Engineer: A nanobody has to make its loops a better match for a protein surface than the water they displace, covering nonpolar atoms without leaving polar ones unpaired. Here that surface belongs to Rof, a transcriptional antiterminator from Burkholderiales.

The target sequence is MTSKAAQYSPIGCEFHDRLEDLATVRRPAQIHYRDADGMPQQRTATISDVYSRGGAEYLTLRTGETLRLDQLVEVDGAKLADYQETRSRSDA

The starting nanobody is QVQLQESGGGLVQAGGSLRLSCAASGNFFSIFVMGWYRQAPGKERELVASITDNGITNYADSVKGRFTISRDNAKNTVYLQMNSLKPEDTAVYYCAATDKPIEIGKGFDPSNMDYWGQGTQVTVSS

The two are predicted to dock like this:
């Protein structure tokens, strides 16, 4: 019996659109993320799909591995925190 | 809900070829990843090759260039073509599958696979 360790936090729409674009063009991207143990990781990989399941959103890498979108830290220099932050410090 | 049956194992001379098949039955439309694992005497079970539902393949370094995994969705079957076989390829080969995403960082550890076949023996003689 496995459930998600933490409640999923939706990511910002612009960052999501970036991921969908990358999945469409299928070019390698530099991905910084936290693995299942919480450890920072970095790799070059191609995104093959972006999808929703169980109230959360995921991507699948061309290796076959999957990650929840809120595990992302940075993709091709674009930091997730900056895009979630269209509201980060309340527009101040 | 998925049952896996391997076939195609046996005895083969070094340098020879074998083709393993893994037929999936049951709720096979939910299969996300299928893979071949092997376990030699006294060793841990290890990934040999894997293939995703959209055709992405991975190979262990020890078999890259010699083994090819492929998938026939019409037959719900995954194949492992093994060429240039070596005595160190001797092992029980297992087909495995999951209907869940393989979490990043976990890789293709056997604990991430939900369904397993019973195994087929491959023996490569000198």
């Amino acid at each position: 019996m496995t459930s998600k360790a933490a409640q999923y936090s939706p990511i910002g729409c612009e960052f999501h659109d970036r991921l969908e674009d990358l999945a469409t063009v299928r070019r390698p991207a530099q991905i910084h993320y936290r693995d299942a143990d919480g450890m920072p990781q970095q790799r070059t990989a191609t995104i093959s799909d972006v999808y929703s399941r169980g109230g959360a959103e995921y991507l699948t890498l061309r290796t076959g591995e999957t990650l929840r979108l809120d595990q992302l830290v940075e993709v091709d220099g674009a930091k997730l925190a900056d895009y979630q932050e269209t509201r980060s410090r309340s527009d101040a | 809900q998925v049952q896996l049956q391997e076939s195609g194992g046996g005895l083969v001379q070094a340098g020879g070829s074998l083709r393993l098949s893994c037929a999936a039955s049951g709720n096979f439309f939910s299969i996300f990843v299928m893979g071949w694992y092997r376990q030699a005497p006294g060793k841990e079970r290890e990934l040999v090759a894997s293939i995703t539902d959209n055709g992405i393949t991975n190979y262990a370094d020890s078999v890259k260039g010699r083994f090819t995994i492929s998938r026939d969705n019409a037959k719900n079957t995954v194949y492992l073509q093994m060429n240039s076989l070596k005595p160190e390829d001797t092992a029980v080969y297992y087909c495995a599958a999951t209907d869940k995403p393989i979490e990043i960082g976990k890789g293709f550890d056997p604990s991430n696979m939900d369904y397993w076949g019973q195994g087929t023996q491959v023996t490569v003689s000198s």

Analyst: Every structure and binding outcome here is a computed prediction, not a measurement. Numbering runs sequentially along each chain, not by an antibody scheme. Each mutant is compared with the reference, the best design so far.

Engineer: Evaluate the effect on affinity of p.Gly105Ala, in the binder's CDR3 loop.

Analyst: The starting design has no reliable placement on the target, so none of its residues has assignable contacts. Predicted affinity decreases. The mutant cannot be placed either, which leaves the cost of the added methyl group unexplained.

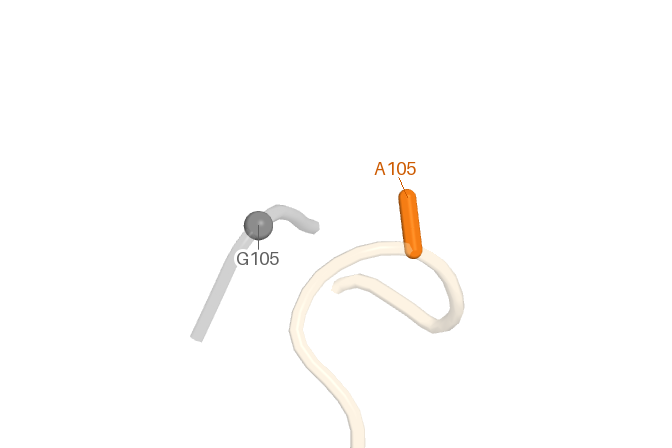
The p.Gly105Ala site, with the old binder laid onto the new pose, old residue gray and new orange, has no target residue (blue in other close-ups) near enough to draw. Here and below, any dashes link polar atoms that lie close in one sampled model; the text goes by what most predictions agree on, which may be fewer bonds.

Engineer: Should p.Ile102Tyr, also in CDR3, bind worse than the reference?

Analyst: Yes, it is predicted to bind worse. A branched hydrocarbon gives way to a larger phenol, but the docking stays too uncertain to supply a reason.

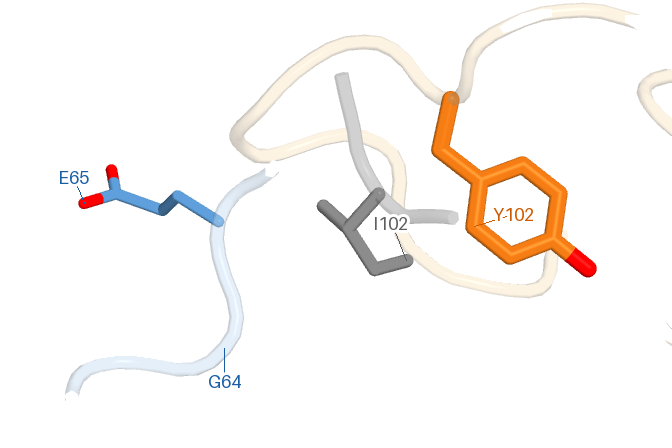
Binder p.Ile102Tyr is shown with target Gly64 and Glu65.

Engineer: Determine whether p.Gly105Ser retains, exceeds or falls short of the reference's binding.

Analyst: Its predicted binding falls short. Serine offers a small hydrogen-bonding group, yet no trustworthy arrangement emerges.

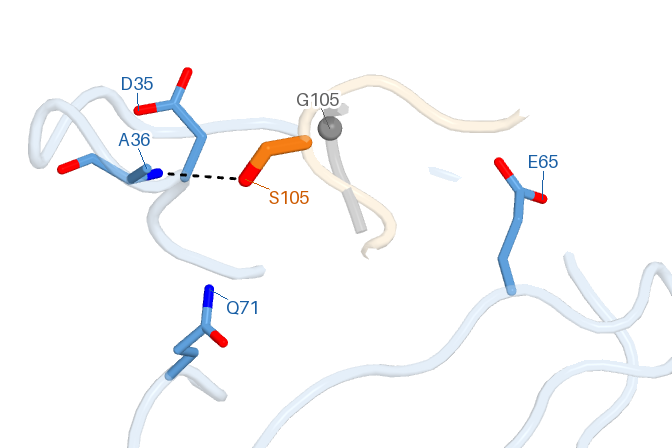
Binder p.Gly105Ser is shown with target Asp35, Ala36, Glu65 and Gln71.

Engineer: Check whether p.Gly107Phe, further along CDR3, gives the target a stronger partner.

Analyst: No, a weaker one is predicted. Phenylalanine adds nonpolar surface and restricts the backbone, but with the complex unresolved, neither change can be blamed.

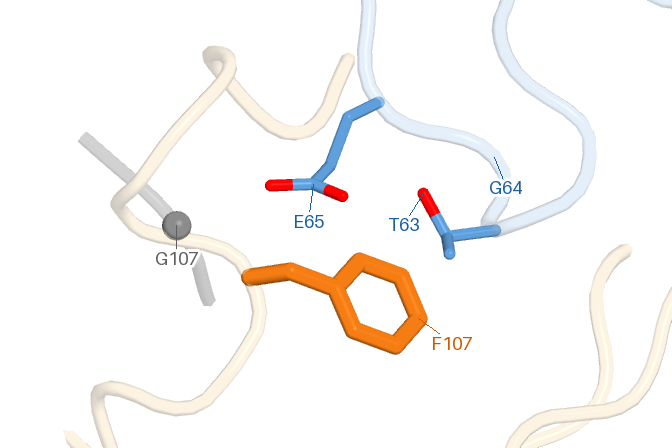
Binder p.Gly107Phe is shown with target Thr63, Gly64 and Glu65.

Engineer: Should p.Ile104Leu, in the middle of CDR3, count as a gain of binding?

Analyst: No, it is expected to lose binding. The replacement moves a branch point while keeping the size, and the binder's position remains in doubt.

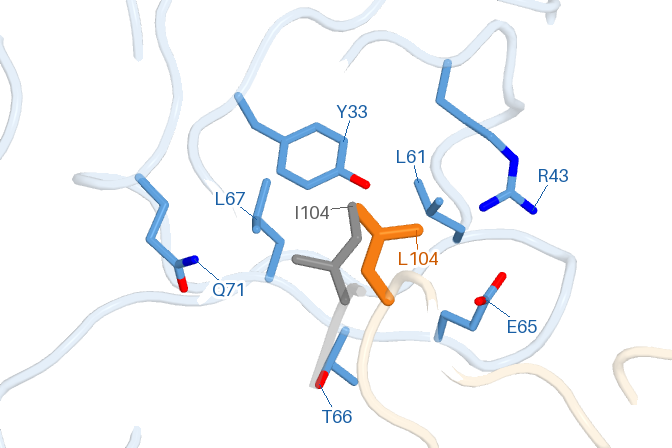
Binder p.Ile104Leu is shown with target residues including Tyr33, Leu61 and Leu67.

Engineer: What does p.Gly105Leu do to affinity?

Analyst: Computed affinity decreases. This bulky aliphatic side chain brings no dependable contacts to interpret.

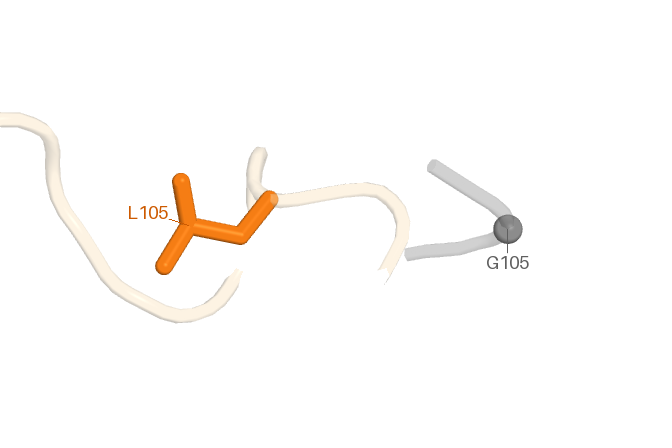
The p.Gly105Leu site is shown with the old binder laid onto the new pose and no target residue within drawing range.

Engineer: Is p.Lys106Pro, in CDR3, likely to bind worse than the reference?

Analyst: Yes, worse in the prediction. Proline removes both a positive charge and a backbone NH, though the uncertain geometry cannot say whether either matters.

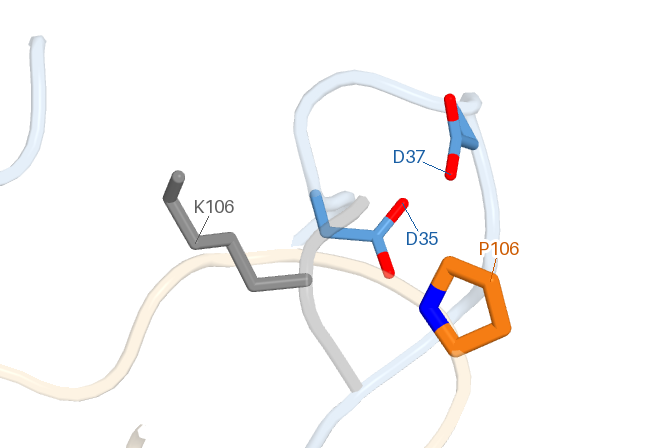
Binder p.Lys106Pro is shown with target Asp35 and Asp37, the old binder laid onto the new pose.

Engineer: Does the CDR3 charge reversal p.Glu103Arg match, exceed or fall short of the reference?

Analyst: Modelled binding falls short. There is still no credible docking, so an electrostatic explanation would be a guess.

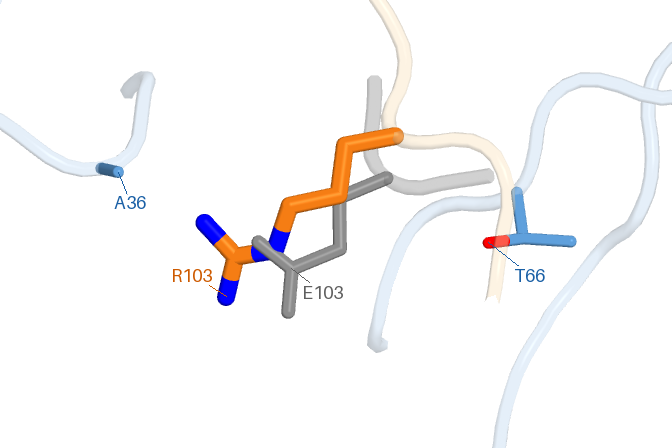
Binder p.Glu103Arg is shown with target Ala36 and Thr66.

Engineer: Does p.Ile104Phe give the target a stronger partner?

Analyst: Yes, a far stronger one is predicted, and it becomes the reference. The binder now takes a defined position, with Phe104 against target Ile31, Tyr33, Leu59, Leu61, Glu65, Thr66 and Leu67. This patch is largely hydrophobic, and the ring probably fits it better than branched isoleucine or leucine does.

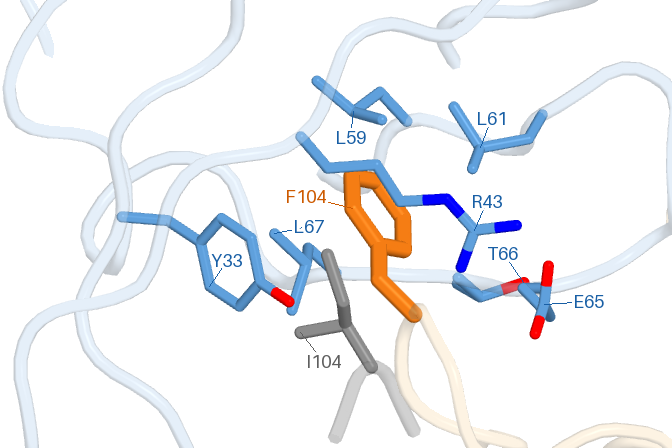
Binder p.Ile104Phe is shown with target residues including Tyr33, Leu59, Leu61 and Leu67.

Engineer: With Phe104 in place, is p.Gly105Ala a gain-of-binding replacement?

Analyst: Binder Gly105 now hydrogen-bonds through its backbone to target Glu65. No, the mutant loses a great deal of predicted binding. The defined docking disappears, suggesting that the loop needs glycine's backbone angles or has no room for a methyl group.

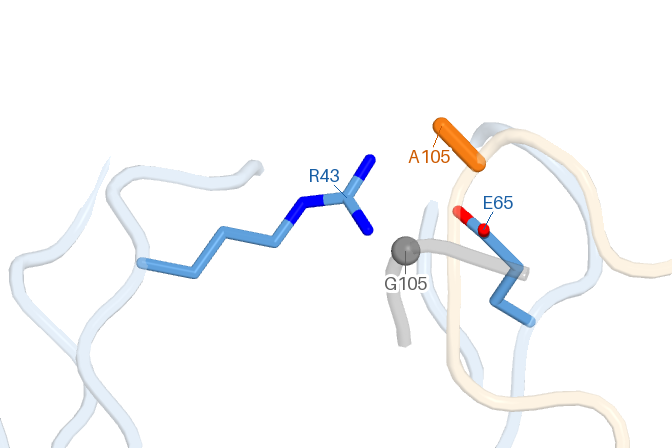
Binder p.Gly105Ala is laid onto the earlier design's pose, beside target Arg43 and Glu65.

Engineer: Evaluate the effect of p.Phe108Tyr, in CDR3.

Analyst: Binder Phe108 rests on target Thr63 and Gly64. Predicted affinity decreases sharply, and the mutant has no reliable placement. The added hydroxyl may crowd that contact, or lose water without finding a partner.

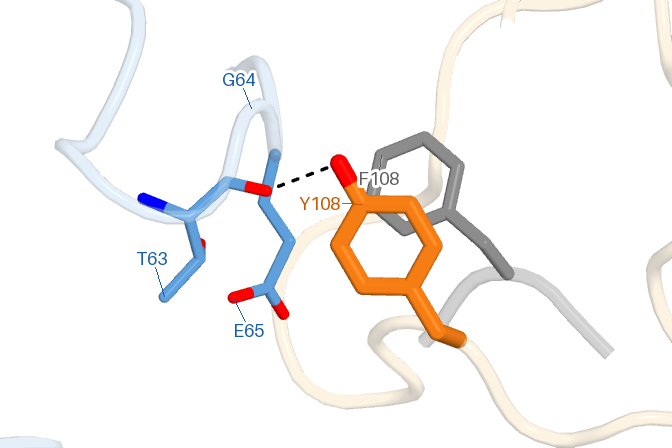
Binder p.Phe108Tyr is shown with target Thr63, Gly64 and Glu65.

Engineer: Should p.Gly105Gln bind worse than the reference?

Analyst: This again replaces the glycine whose backbone bonds to target Glu65. Yes, it is predicted to bind far worse, with no settled orientation. Alanine, serine, leucine and glutamine all trail glycine, so the likely difficulty is having a side chain at all.

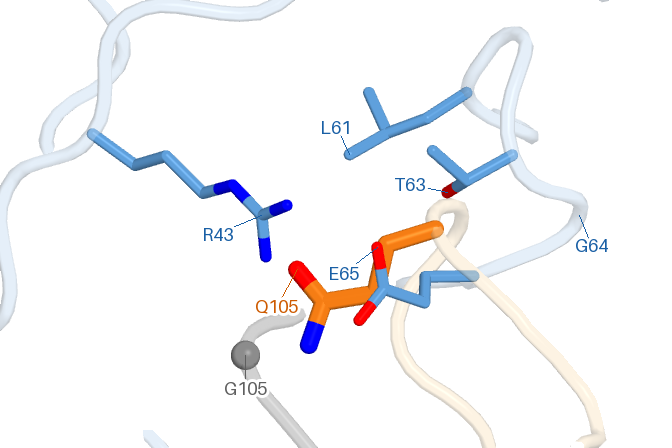
Binder p.Gly105Gln is laid onto the earlier design's pose, near target residues including Arg43, Leu61 and Glu65.

Engineer: Determine whether p.Phe104Trp retains, exceeds or falls short of the reference's binding.

Analyst: Binder Phe104 occupies the patch around target Tyr33, Leu61 and Leu67. The mutant falls far short in computed binding, and its docking becomes uncertain. The double ring is plausibly too large, and aromatic character alone appears insufficient.

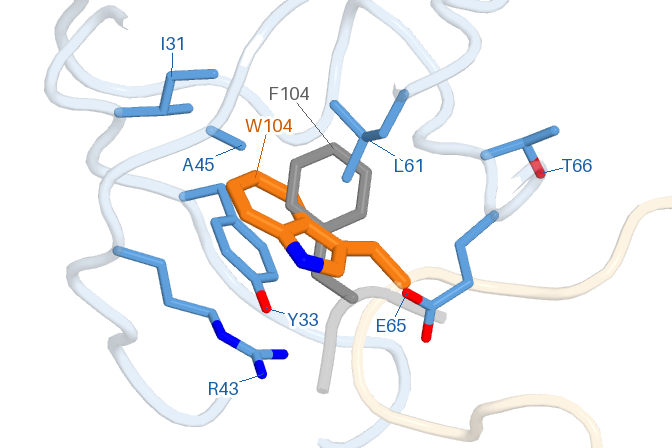
Binder p.Phe104Trp is shown with target residues including Ile31, Tyr33, Arg43 and Leu61.

Engineer: Check whether p.Asn54Thr, in CDR2, makes a stronger partner.

Analyst: Binder Asn54 hydrogen-bonds to target Asp49 and Thr60 and lies against Tyr51. No, the prediction is a much weaker partner, which cannot be placed with confidence. Shorter, branched threonine probably cannot bridge the two polar groups as the amide does.

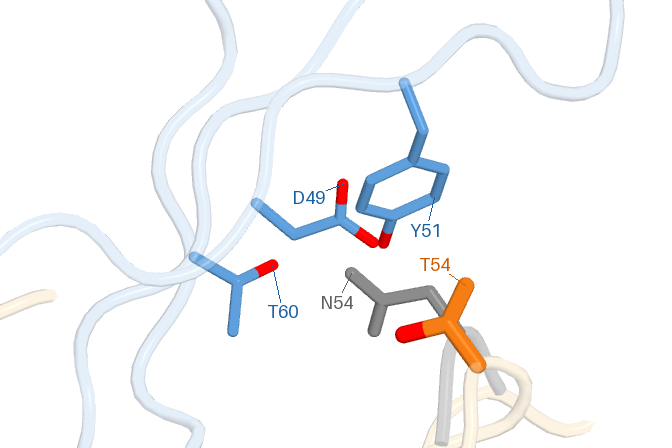
Binder p.Asn54Thr is shown with target Asp49, Tyr51 and Thr60.

Engineer: Should p.Ser30Thr, in CDR1, be considered a gain of binding?

Analyst: Binder Ser30 makes a backbone hydrogen bond to target Arg53. No, the predicted effect is neutral, and the reference keeps serine. Threonine only grazes the arginine, so that particular bond may contribute little.

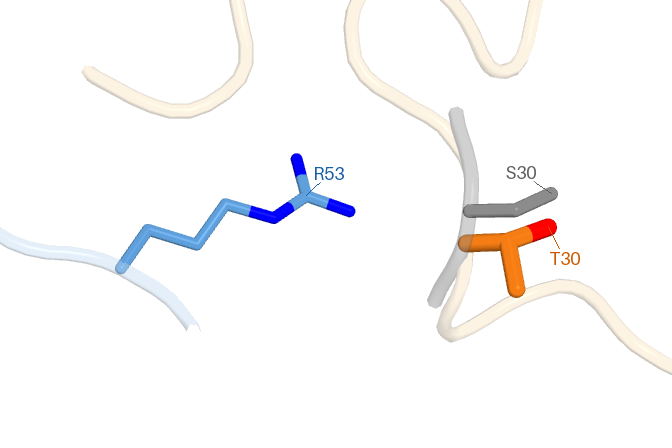
Binder p.Ser30Thr is shown with target Arg53.

Engineer: How does the neighbouring replacement p.Phe29Trp affect affinity?

Analyst: Binder Phe29 also bonds through its backbone to target Arg53. Predicted affinity increases, and this mutant becomes the reference. Trp29 itself hardly reaches the arginine, so its own contacts do not explain the gain.

Elsewhere, binder Asn58 gains a hydrogen bond to the backbone of target Thr63, while binder Ile56 leaves target Gly64. Binder Glu103 also loses contact with target Asp35, separating two negative charges. The benefit may come indirectly, from a shift in how the binder sits.

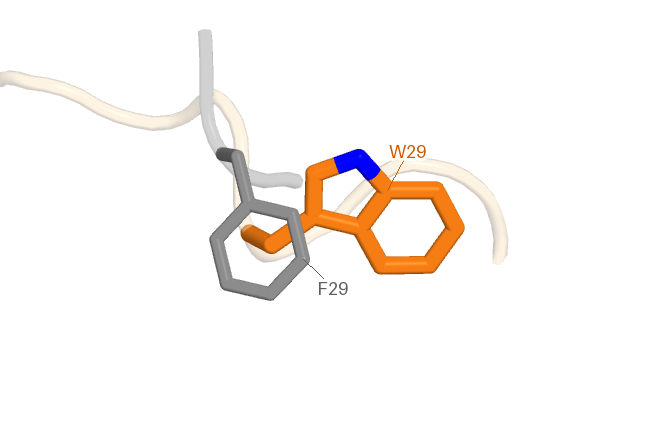
Binder p.Phe29Trp is shown with no target residue close enough to draw.

Engineer: Is p.Phe32Tyr, also in CDR1, expected to bind worse than this reference?

Analyst: Binder Phe32 lies against target Arg53 and Tyr58. Yes, it is expected to bind far worse. Tyr32 only brushes the arginine and loses the tyrosine, and binder Asp53 stops packing against target Tyr51. The hydroxyl may keep the ring from seating, disturbing CDR2 as well.

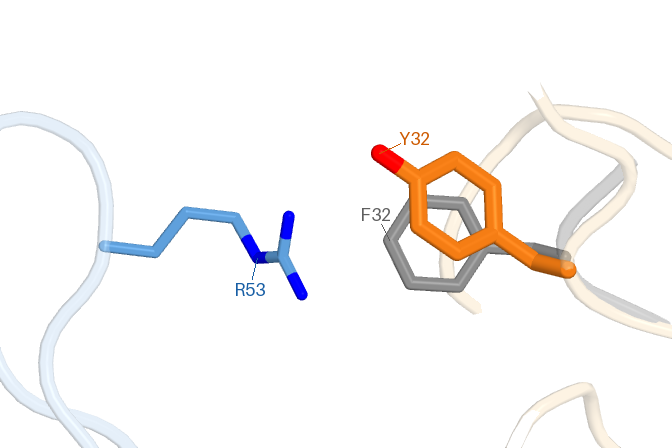
Binder p.Phe32Tyr is shown with target Arg53, the old binder laid onto the new pose.

Engineer: Does p.Phe104Pro retain, exceed or fall short of the reference's binding?

Analyst: In the current reference, binder Phe104 touches target Tyr33, Arg43, Ala45, Leu61, Glu65 and Leu67, with a backbone hydrogen bond to Tyr33. The mutant exceeds it in predicted binding and becomes the reference.

Pro104 keeps that bond and those contacts, apart from Arg43 and Ala45. Binder Glu103 gains a hydrogen bond to target Gln71 and touches target Asp35 again, while binder Phe108 reaches target Glu65. Two hydrogen bonds go: binder Asn58 to target Thr63, and the backbone of binder Lys106 to target Glu65. Proline's compact ring probably covers the heart of the patch while stiffening the loop, which isoleucine and leucine would do less well.

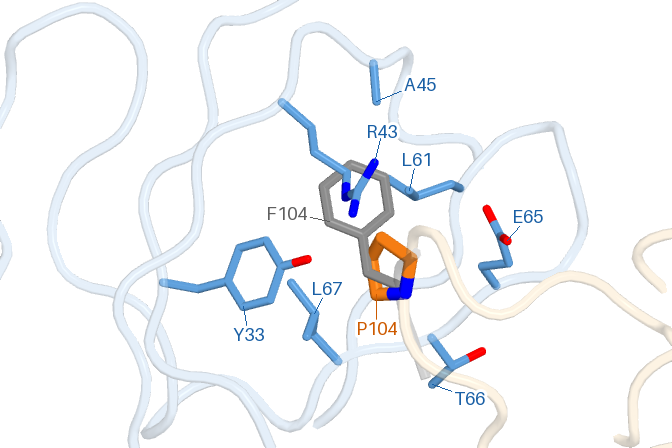
Binder p.Phe104Pro is shown with target residues including Tyr33, Leu61, Glu65 and Leu67.

Engineer: Does p.Phe32Asp give the target a stronger partner?

Analyst: Binder Phe32 still sits against target Arg53 and Tyr58. No, a far weaker partner is predicted, without a dependable docking. A carboxylate could in principle pair with arginine, but this result and the tyrosine mutant together suggest that the spot needs a nonpolar ring.

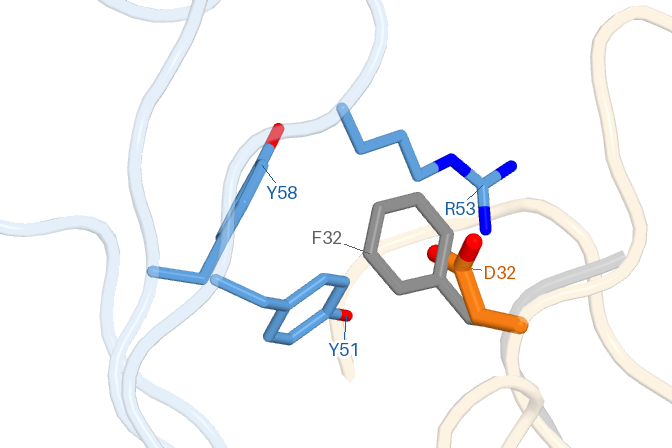
Binder p.Phe32Asp is laid onto the earlier design's pose, beside target Tyr51, Arg53 and Tyr58.

Engineer: Which design is best overall?

Analyst: The one carrying p.Phe29Trp and p.Ile104Pro, the latter reached by way of phenylalanine. Its predicted binding is far better than the starting design's, and its interface is modelled with confidence.

Its sequence is QVQLQESGGGLVQAGGSLRLSCAASGNFWSIFVMGWYRQAPGKERELVASITDNGITNYADSVKGRFTISRDNAKNTVYLQMNSLKPEDTAVYYCAATDKPIEPGKGFDPSNMDYWGQGTQVTVSS

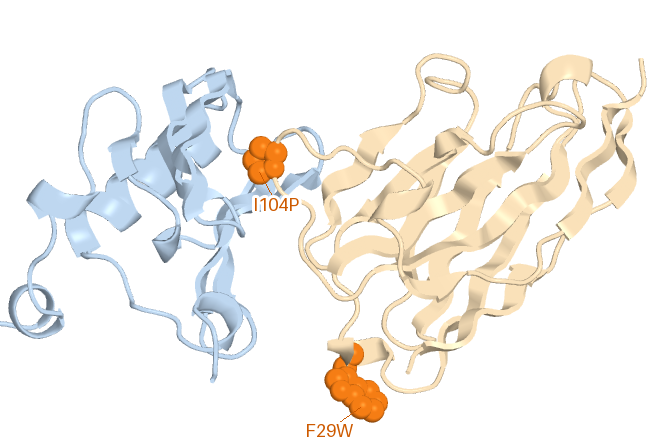
The whole final complex shows the target in pale blue and the binder in pale orange, with the changed side chains, Trp29 and Pro104, as orange spheres.

Engineer: What does this target want from a binder?

Analyst: The predictions favor a CDR3 that lies along the target's strand through backbone hydrogen bonds, from binder Ile102 to target Thr66 and from binder Gly105 and Gly107 to target Glu65. Binder position 104 does best with a nonpolar ring of modest size against target Tyr33, Leu61 and Leu67. Phenylalanine serves, and proline does better, though it is seen only alongside Trp29. Position 105 favors glycine, and 108 favors phenylalanine over target Thr63 and Gly64.

In the other loops, they favor binder Asn54 bridging target Asp49 and Thr60, and binder Phe32 against target Arg53 and Tyr58. Binder Asp53 forms a salt bridge with target Arg53, although no mutant tests its worth. Tryptophan at binder position 29 helps, apparently indirectly, and position 30 accepts serine or threonine.

They disfavor a side chain at 105, tryptophan or branched aliphatics at 104, threonine at 54, aspartate at 32, and a hydroxyl on the ring at 32 or 108. At these closely fitted positions, even a conservative replacement can cost much of the predicted binding.